Our starting design is a minibinder of 79 residues, which meets its target mainly through its first and third helices and the loop leading into the third. The target is an (S)-ureidoglycine aminohydrolase cupin domain-containing protein, or possibly one domain of it.

Here is the target: MSTITFTRIDAKGPGASGLNPALHDPADVILEGAKAPHALNAFSDASNMLSAGVWQCDAGTLKLADLPIHEVCVLIEGEVVITSDDGRSERYAAGDAFILHKGFSGTWHMPVATKKYSIVYCG

And here is the starting design: SDEEKAKRAAEYAVKILKFVASELKNGEGSPDEMLELLEEVEDILEEIHDKYKDNHNFAKIIIFAIALKRQAEERKAAQ

A model of the two together, with the target as the first chain:
Amino acid sequence: MSTITFTRIDAKGPGASGLNPALHDPADVILEGAKAPHALNAFSDASNMLSAGVWQCDAGTLKLADLPIHEVCVLIEGEVVITSDDGRSERYAAGDAFILHKGFSGTWHMPVATKKYSIVYCG
Amino acid sequence: SDEEKAKRAAEYAVKILKFVASELKNGEGSPDEMLELLEEVEDILEEIHDKYKDNHNFAKIIIFAIALKRQAEERKAAQ
């Protein structure tokens, strides 16, 4: 008998506790601000190929270098300006979604505090 | 404190991962040496797992390490 089911990704976290203080992403270098990262991991598969969760952070700028994985970002609150090393830039706001592809290098700039769903796939 | 030690250990693991990523991208690092470094990362992440198991960015560190391990293993197999 199968117990295949579904899982909520709760952007506010369980109860009054909210999201927990978090480490910054290993691909990131802090260029400016980006204090108080908080996160919740809702699901990781048994092989650690897929993880899904929530992330939030104060305004600031992160440098991304040669990402080893694909990441789907769905903005819940705030704004992000993504700029590739070759100078192409695009601004995203709450309700927008985008994918940072494996190999991407550039900057993640948050003019205001920002919250996202994040889904990461390595393989 | 235990929290501070765990944070420093995670940061050290991330530095190793960034080094391995750079070496594999450049094609210059020995696959065996890279796999040894990734074993050290695995040990570190196992040691601090209980403190960070519900943290999405910690899950991302684990996935990053697995992606690099697969890259190194593929390169070794191609030799």
């Amino acid at each position: 008998m199968s117990t295949i089911t579904f899982t909520r990704i709760d952007a506010k976290g369980p109860g009054a506790s909210g999201l927990n203080p978090a480490l910054h992403d290993p691909a990131d270098v802090i260029l400016e601000g980006a204090k108080a990262p908080h996160a919740l991991n809702a699901f990781s598969d048994a092989s650690n190929m897929l993880s899904a969760g929530v992330w939030q952070c104060d305004a600031g700028t992160l440098k991304l270098a040669d990402l080893p994985i694909h990441e789907v970002c769905v903005l819940i609150e705030g704004e992000v300006v993504i700029t590739s090393d070759d100078g192409r830039s695009e601004r995203y706001a709450a309700g927008d979604a985008f994918i940072l592809h494996k190999g991407f290098s550039g900057t993640w700039h948050m003019p205001v505090a920002t919250k996202k769903y994040s889904i990461v796939y390595c393989g | 404190s235990d929290e501070e030690k765990a944070k420093r250990a995670a940061e050290y693991a991330v530095k190793i991962l960034k080094f391995v990523a750079s070496e594999l991208k450049n094609g210059e690092g020995s696959p065996d040496e890279m796999l040894e470094l990734l074993e050290e990362v695995e040990d570190i992440l196992e040691e601090i797992h209980d403190k960070y198991k519900d943290n999405h960015n910690f899950a991302k560190i684990i996935i990053f390490a697995i992606a690099l391990k697969r890259q190194a293993e593929e390169r070794k197999a191609a030799q």

Every structure we discuss is a computed model, and every binding outcome a prediction rather than a measurement.

The binder's first helix runs past target Leu23, Pro26, Asp28 and Asp66. On its third helix, His56 lies against the target's strands, Lys60 forms salt bridges with target Asp25 and Glu71, and Ile63 and Phe64 supply nonpolar contacts. Each candidate carries one or more substitutions in the binder and is compared with the working design, the best one so far.

We begin with Lys18Arg, in the first helix, where the lysine rests on target Pro26 and hydrogen-bonds to the backbone of Asp28. Given this substitution, the candidate is expected to roughly equal the working design in binding. Arginine bonds to the backbones of both target residues, so either long, positive side chain seems able to serve. We keep the lysine.

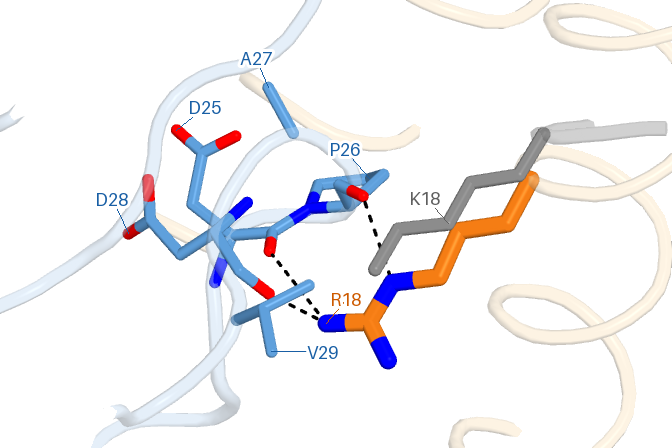
Lys18Arg is shown with the old side chain in gray, the new one in orange, and target residues Asp25 through Val29 in blue. Each close-up shows one of several predicted models, with close polar atoms joined by dashes; the text goes by what most predictions agree on, which may be fewer bonds.

Asp54Asn removes a charge from the binder's loop, at a residue whose backbone hydrogen-bonds to that of target Asn41. With asparagine, the binder likely ranks alongside the working design, which stays unchanged. The same bond forms, presumably because it needs no atoms from the side chain.

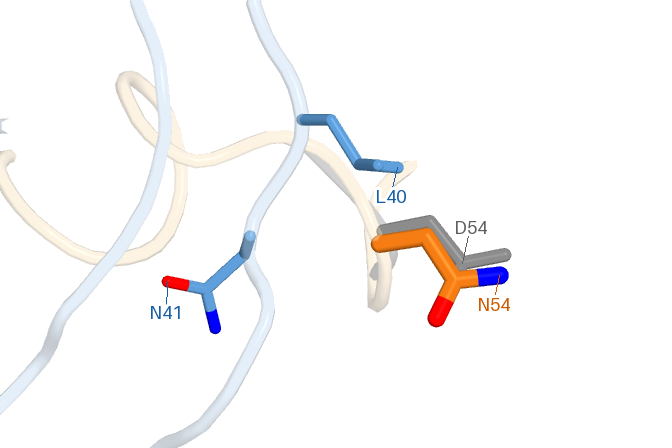
Asp54Asn appears beside target Leu40 and Asn41.

Ile63Tyr takes us to the third helix, where the isoleucine nestles among target Asn48, Leu50, Ser51, Val120 and Cys122. Should it be adopted, we predict that the target will be held far more weakly. No reliable pose emerges, so we have no new contacts to inspect, but a long aromatic side chain may be too bulky here.

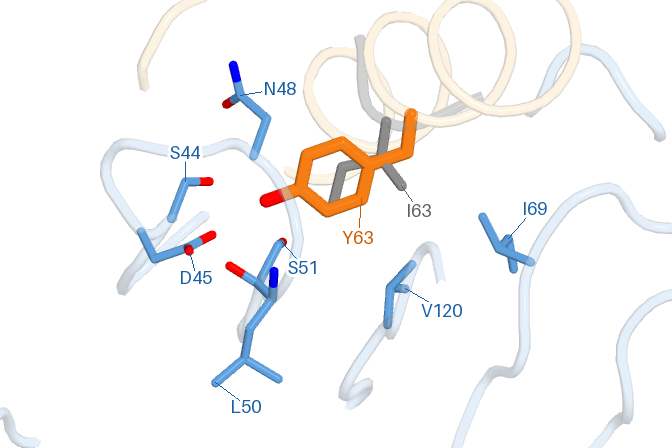
Ile63Tyr is drawn with target Asn48, Leu50, Ser51 and Val120.

Now consider Ala10Leu, His49Lys and Ile61Asp together, one in each helix. The alanine touches target Leu23, the histidine has no consistent target partner, and the isoleucine lies against target Pro26. In this candidate, predicted recognition of the target is better, and all three substitutions enter the working design. Leu10 reaches target His24 as well as Leu23, Lys49 still lacks a partner, and Asp61 stays against target Pro26. The leucine's extra nonpolar surface may help, but we cannot assign credit among changes made together.

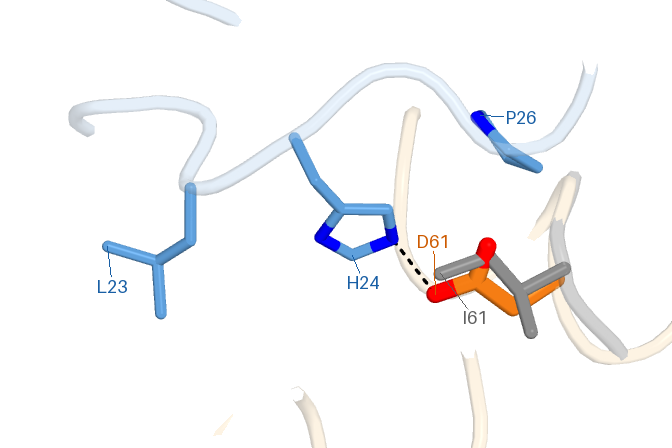
Ile61Asp is shown with target Leu23, His24 and Pro26.

Lys25Arg changes a first-helix residue that leans on target Asp66. With arginine, the modelled binder appears to bind more tightly, and we carry the substitution forward. Arg25 contacts target Ala65 as well as Asp66. Its broad, flat end probably covers more surface while keeping a positive charge near the aspartate.

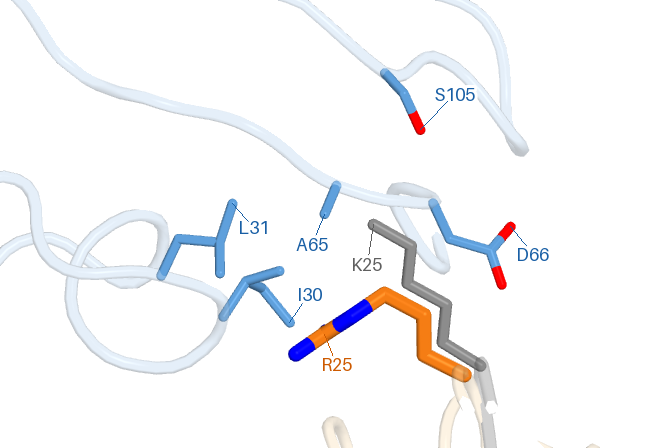
Lys25Arg appears with target Ile30, Leu31, Ala65 and Asp66.

Back in the loop, Asn55Lys replaces a residue that hydrogen-bonds to the backbone of target Pro21. Given lysine here, the candidate is expected to fall far short of the working design. The lysine only grazes target Asn20, Pro21 and Asn41, and the binder's neighbouring His56 loses its bond to the backbone of target Ser118. The short amide may both fasten the loop and position the residue after it.

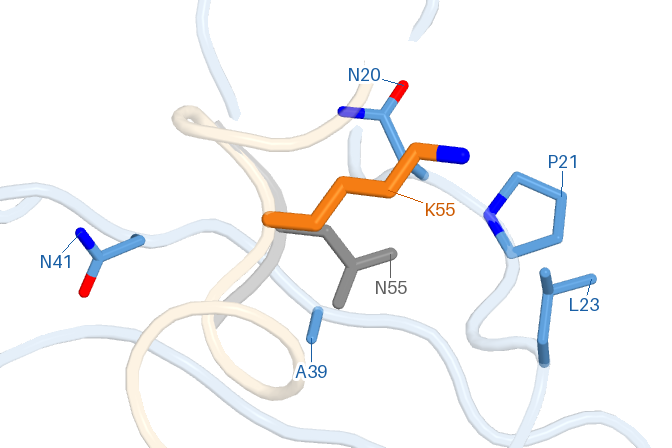
Asn55Lys is drawn with target Asn20, Pro21 and Asn41.

His56Gly removes a ring that lies against target Leu40, Asn41, Ser51, Ala52, Gly53 and Ser118, with hydrogen bonds to Asn41 and Ser118. With glycine, the binder likely ranks far below the working design. Gly56 merely brushes target Ala39, Leu40 and Asn41, and binder Ile63 loses touch with target Val120. The histidine seems to fill a hollow while satisfying its polar groups, and glycine has no side chain for either job.

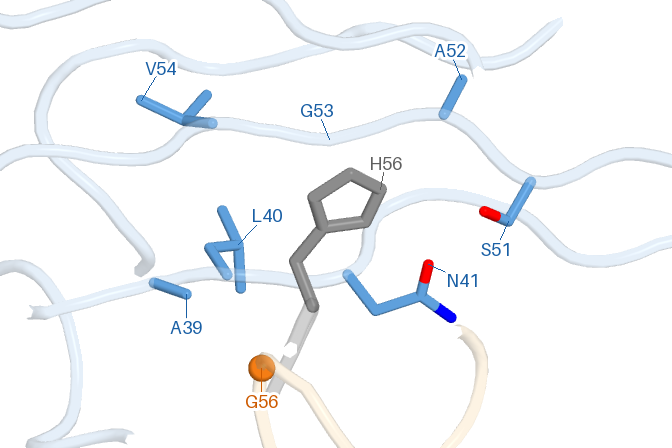
His56Gly is shown among target Leu40, Asn41, Ser51, Ala52 and Gly53.

Asp54Gly revisits the loop residue that pairs, backbone to backbone, with target Asn41. Should it be adopted, the target is predicted to be held about as tightly, so we keep the aspartate. The backbone bond survives, again suggesting that this side chain matters little. Elsewhere, binder Glu11 meets target Leu23 and binder Lys18 gains bonds to the backbones of target Pro26 and Asp28, while binder Arg25 leaves target Ala65.

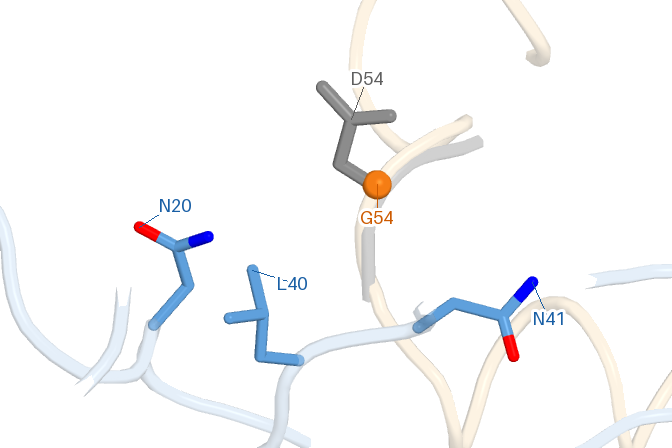
Asp54Gly appears with target Asn20, Leu40 and Asn41.

Next we combine His56Gly, Asp61Leu and Phe64Tyr in the third helix. The histidine bonds to target Asn41 and Ser118, the aspartate skims Pro26, and the phenylalanine rests on Pro26, Pro68 and Ile69. In this candidate, computed recognition is poorer. Gly56 makes a backbone bond with target Ala39, Leu61 still only skims target Pro26, and Tyr64 meets target Ile30, Pro68 and Ile69. Binder Asn57 gains a bond to the target backbone at Pro37, while binder Arg70 loses one at Cys122. Losing the histidine is a likely cause, given its effect alone, although we cannot say why this drop is milder.

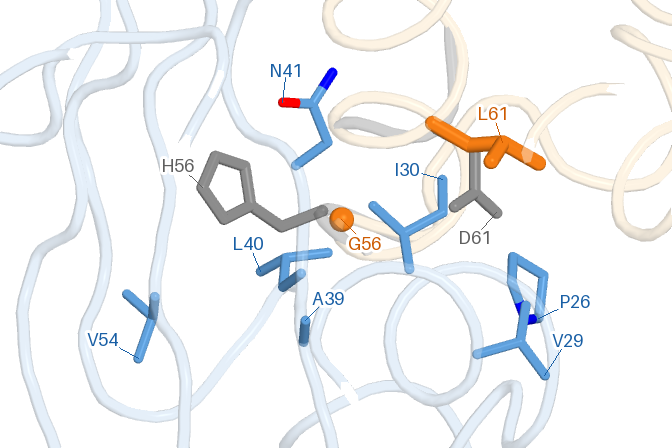
His56Gly and Asp61Leu are drawn with target Pro26, Ile30, Ala39 and Asn41.

Ala59Gly trims a third-helix residue in only light contact with target Asn41, Ser44 and Ser51. With glycine, the binder appears in the prediction to bind far less tightly. Just a faint contact with target Ser51 remains, a change too small to explain the drop. Glycine's flexibility may destabilize the helix.

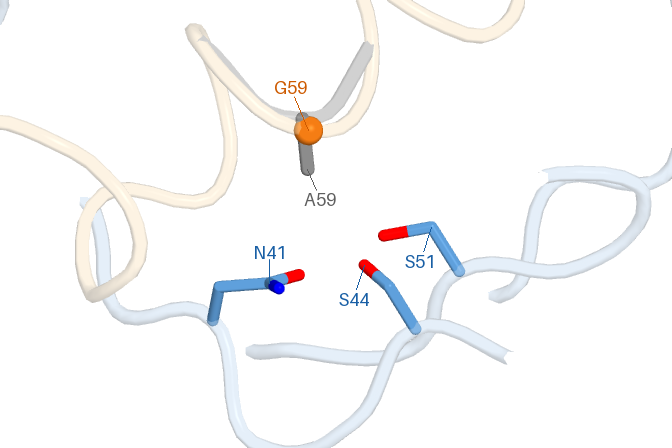
Ala59Gly is shown beside target Asn41, Ser44 and Ser51.

Ala21His changes a first-helix residue that has no lasting contact with the target. Given histidine, the candidate is expected to surpass the working design in binding, and it takes over that role. His21 lies against target Ala27 and Ala65 and hydrogen-bonds to the backbones of Ala65 and Asp66. Binder Lys18 regains its bond to target Asp28, though binder Phe64 loses target Ile69. The ring apparently spans a gap, reaching backbone groups that alanine cannot.

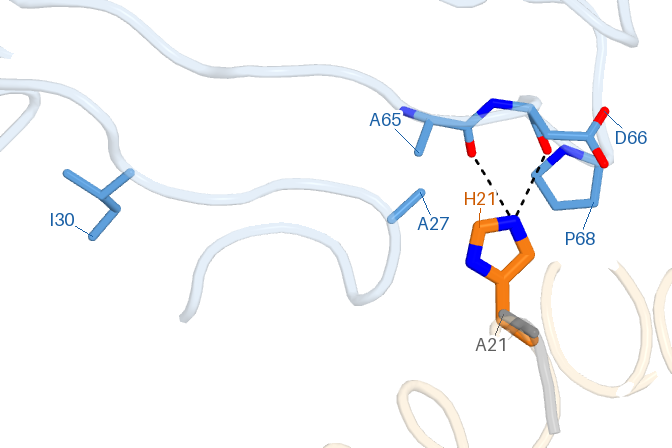
Ala21His appears with target Ala27, Ala65, Asp66 and Pro68.

Glu11Phe, Lys18Ile and His56Asn come as a set. The glutamate brushes target Leu23, the lysine bonds to the target backbone at Pro26 and Asp28, and the histidine sits against the target's strands. With all three, the binder likely ranks far below the working design. Phe11 finds no regular partner, Ile18 rests on target His24 and Pro26 without hydrogen bonds, and Asn56 engages only target Asn41. The pose shifts, and the binder's loop loses its bonds to target Asn41 and Pro21. Lost polar anchors are a plausible cause, but we cannot single out one substitution.

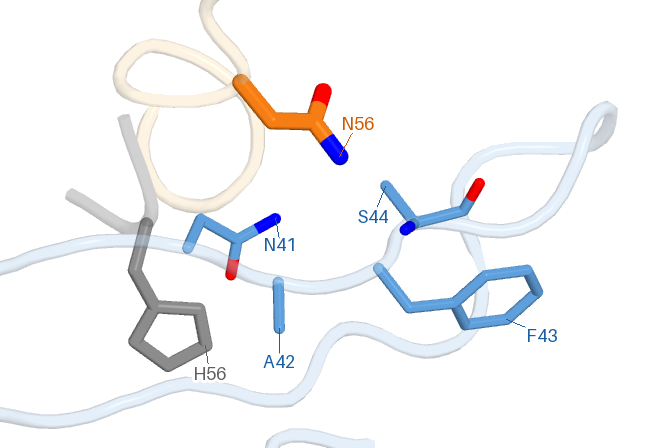
His56Asn is shown near target Asn41 through Ser44, with the old binder laid onto the new pose.

Ala59Gly comes up again, now with His21 in the binder and the alanine still grazing target Asn41, Ser44 and Ser51. Should it be adopted here, we expect the target to be held more weakly, though the penalty is less severe than before. Glycine keeps slight contact with target Ser44 and Ser51. Again the contacts explain little, and a less stable helix is a reasonable guess.

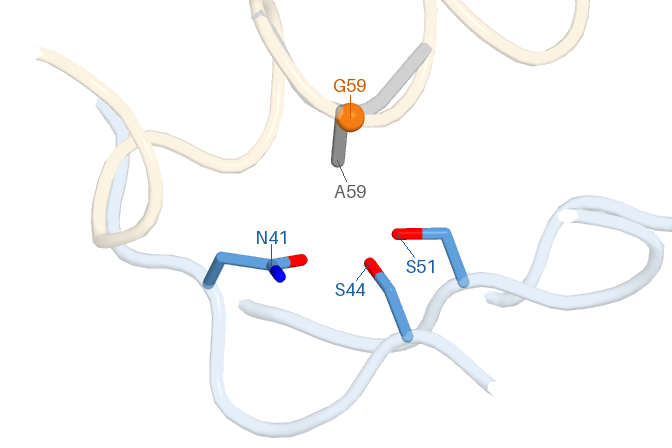
Ala59Gly is drawn with target Asn41, Ser44 and Ser51.

His21Leu puts a nonpolar side chain where the histidine touches target Ala27 and bonds to the backbones of Ala65 and Asp66. In this candidate, predicted recognition is much poorer. Leucine keeps only the contact with target Ala27, and binder Lys18 loses its bond to target Asp28. Since histidine outdoes both alanine and leucine, its hydrogen bonds probably count for more than bulk alone.

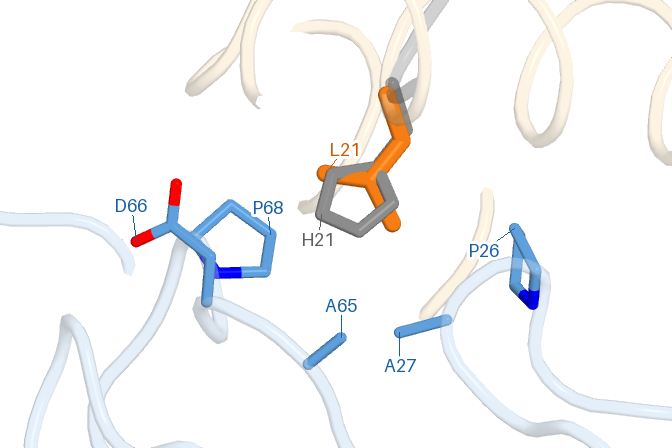
His21Leu appears beside target Ala27, Ala65 and Asp66.

Phe64Tyr, this time alone, adds a hydroxyl to the ring lying on target Pro26, Ala27 and Pro68. With tyrosine, the modelled binder appears to bind less tightly. Yet the ring keeps those partners and adds target Asp25 and Ile69. Binder Asn57 and Ala59 also gain contacts, while binder Lys18 loses its bond to target Asp28. The contacts offer no clear explanation, but the hydroxyl may be costly to bury in a largely nonpolar patch.

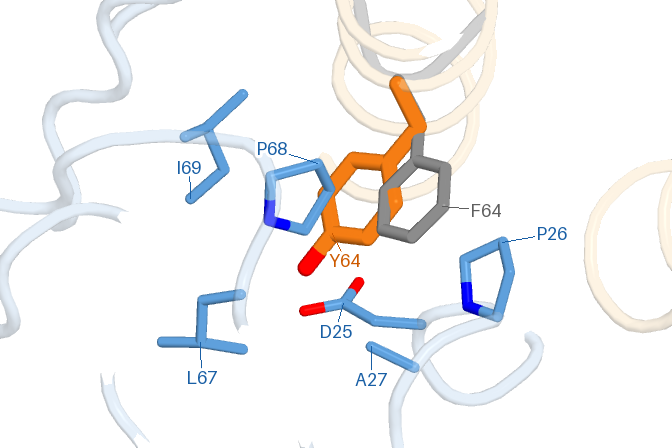
Phe64Tyr is shown among target Asp25, Pro26, Ala27, Pro68 and Ile69.

Lys18Phe exchanges the amine that bonds to the backbones of target Pro26 and Asp28 for an aromatic ring. Given this exchange, the candidate is expected to fall far short of the working design. It cannot be placed on the target with any certainty. Because arginine is tolerated here, the likely need is for a flexible hydrogen-bond donor that can reach backbone carbonyls.

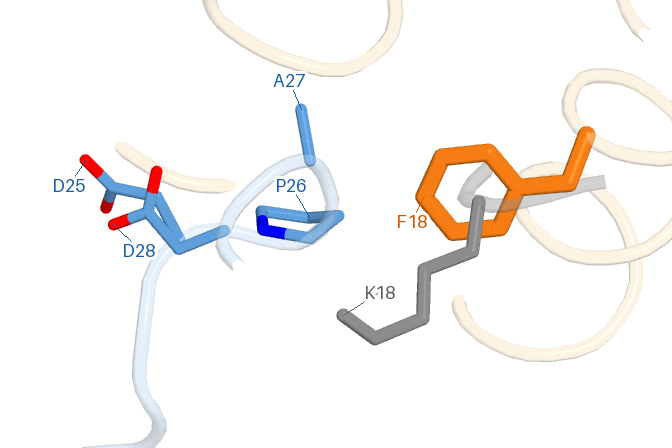
Lys18Phe is drawn with target Asp25 through Asp28.

Ala59Leu enlarges the side chain that lightly touches target Asn41, Ser44 and Ser51. With leucine, the binder likely ranks far below the working design. Leu59 makes fuller contact with target Asn41 and Ser44, but binder Lys18 loses its bond to target Asp28. Taken with the glycine results, this suggests that alanine supports the helix while staying small enough to let it sit close.

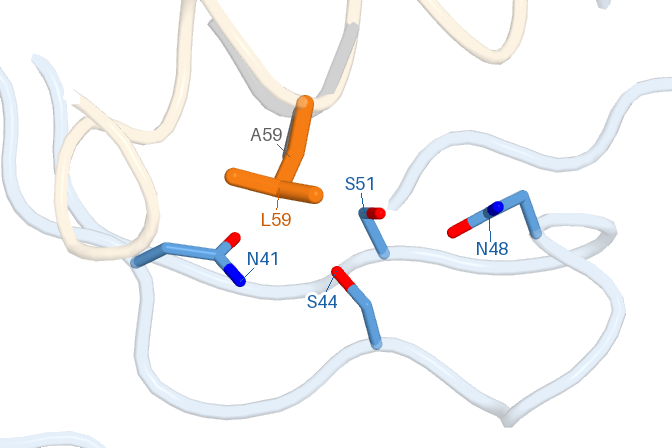
Ala59Leu appears with target Asn41, Ser44, Asn48 and Ser51.

Phe64Ser puts a small polar residue in place of the ring covering target Pro26, Ala27 and Pro68. Should it be adopted, the prediction is that the target will be held much more weakly. Serine scarcely reaches target Pro26, Pro68 and Ile69, and binder Lys18 again loses its bond to target Asp28. Aromatic rings stack well against prolines, and giving up that surface probably accounts for the loss.

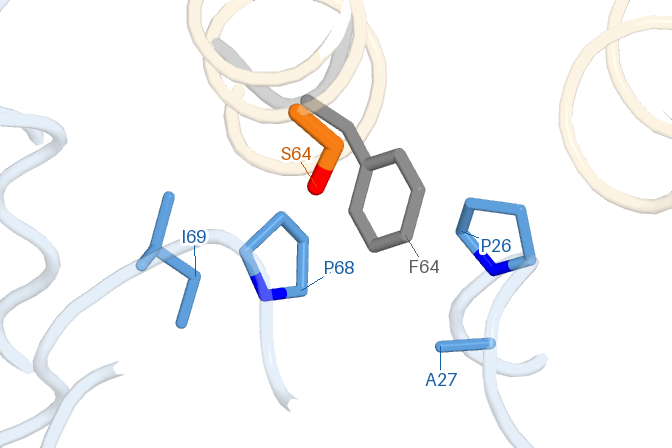
Phe64Ser is shown with target Pro26, Ala27, Pro68 and Ile69.

His56Gly, Ala59Gly and Ile63Val shrink side chains along one face of the third helix. The histidine bonds to target Asn41 and Ser118, the alanine skims Asn41, Ser44 and Ser51, and the isoleucine fills the site around Leu50 and Val120. In this candidate, computed recognition is far poorer. Both glycines make only glancing contacts, while Val63 meets target Met49, Leu50, Val120, Tyr121 and Cys122. Binder Lys18 no longer rests on target Pro26, and binder Asn55 loses its bond to target Pro21. Each glycine is unfavorable alone, so we cannot judge the valine from this result.

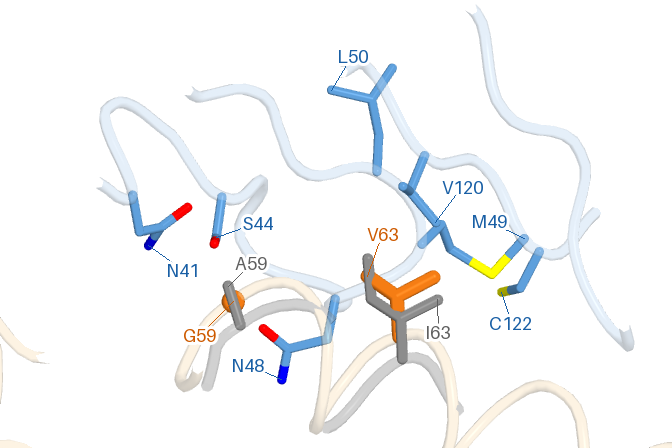
Ile63Val and Ala59Gly are drawn with target Asn41, Ser44, Met49, Leu50, Val120 and Cys122.

The best design overall therefore carries Ala10Leu, Ala21His, Lys25Arg, His49Lys and Ile61Asp. It is predicted to bind far better than the starting design, and its interface is modelled with confidence.

Here is its sequence: SDEEKAKRALEYAVKILKFVHSELRNGEGSPDEMLELLEEVEDILEEIKDKYKDNHNFAKDIIFAIALKRQAEERKAAQ

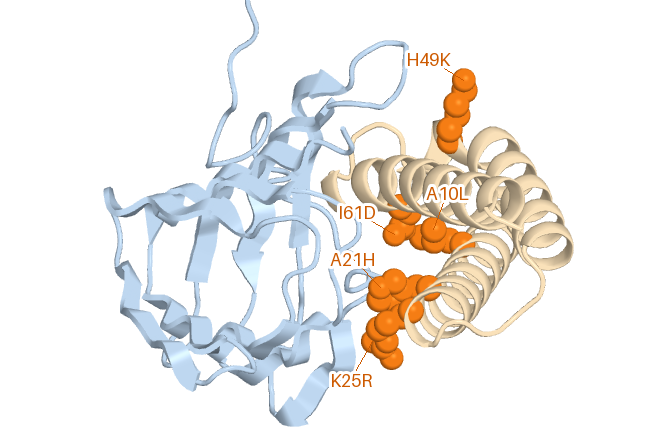
The whole final complex shows the target in pale blue and the binder in pale orange, with side chains that differ from the start as orange spheres.

So what does this target want from a binder? Along the first helix, the predictions favor side chains that hydrogen-bond to its exposed backbone: lysine or arginine at binder position 18 for target Pro26 and Asp28, and histidine at 21 for target Ala65 and Asp66. They also prefer arginine to lysine at 25, over that same patch. Binder Leu10, Lys49 and Asp61 are supported only as a group.

In the binder's loop and third helix, they favor asparagine at 55 to hold the target backbone, histidine at 56 to fit against the strands, alanine at 59, isoleucine over tyrosine at 63, and phenylalanine at 64 against the target's prolines. Binder Lys60 keeps its salt bridges but is never varied, and position 54 seems to contribute mainly through its backbone.

The predictions argue against nonpolar replacements at binder positions 18 and 21, lysine at 55, glycine at 56 or 59, added bulk at 59 or 63, and tyrosine or serine at 64. Touching more of the target is not enough in these models, which favor side chains whose size and hydrogen bonding suit the surface they meet.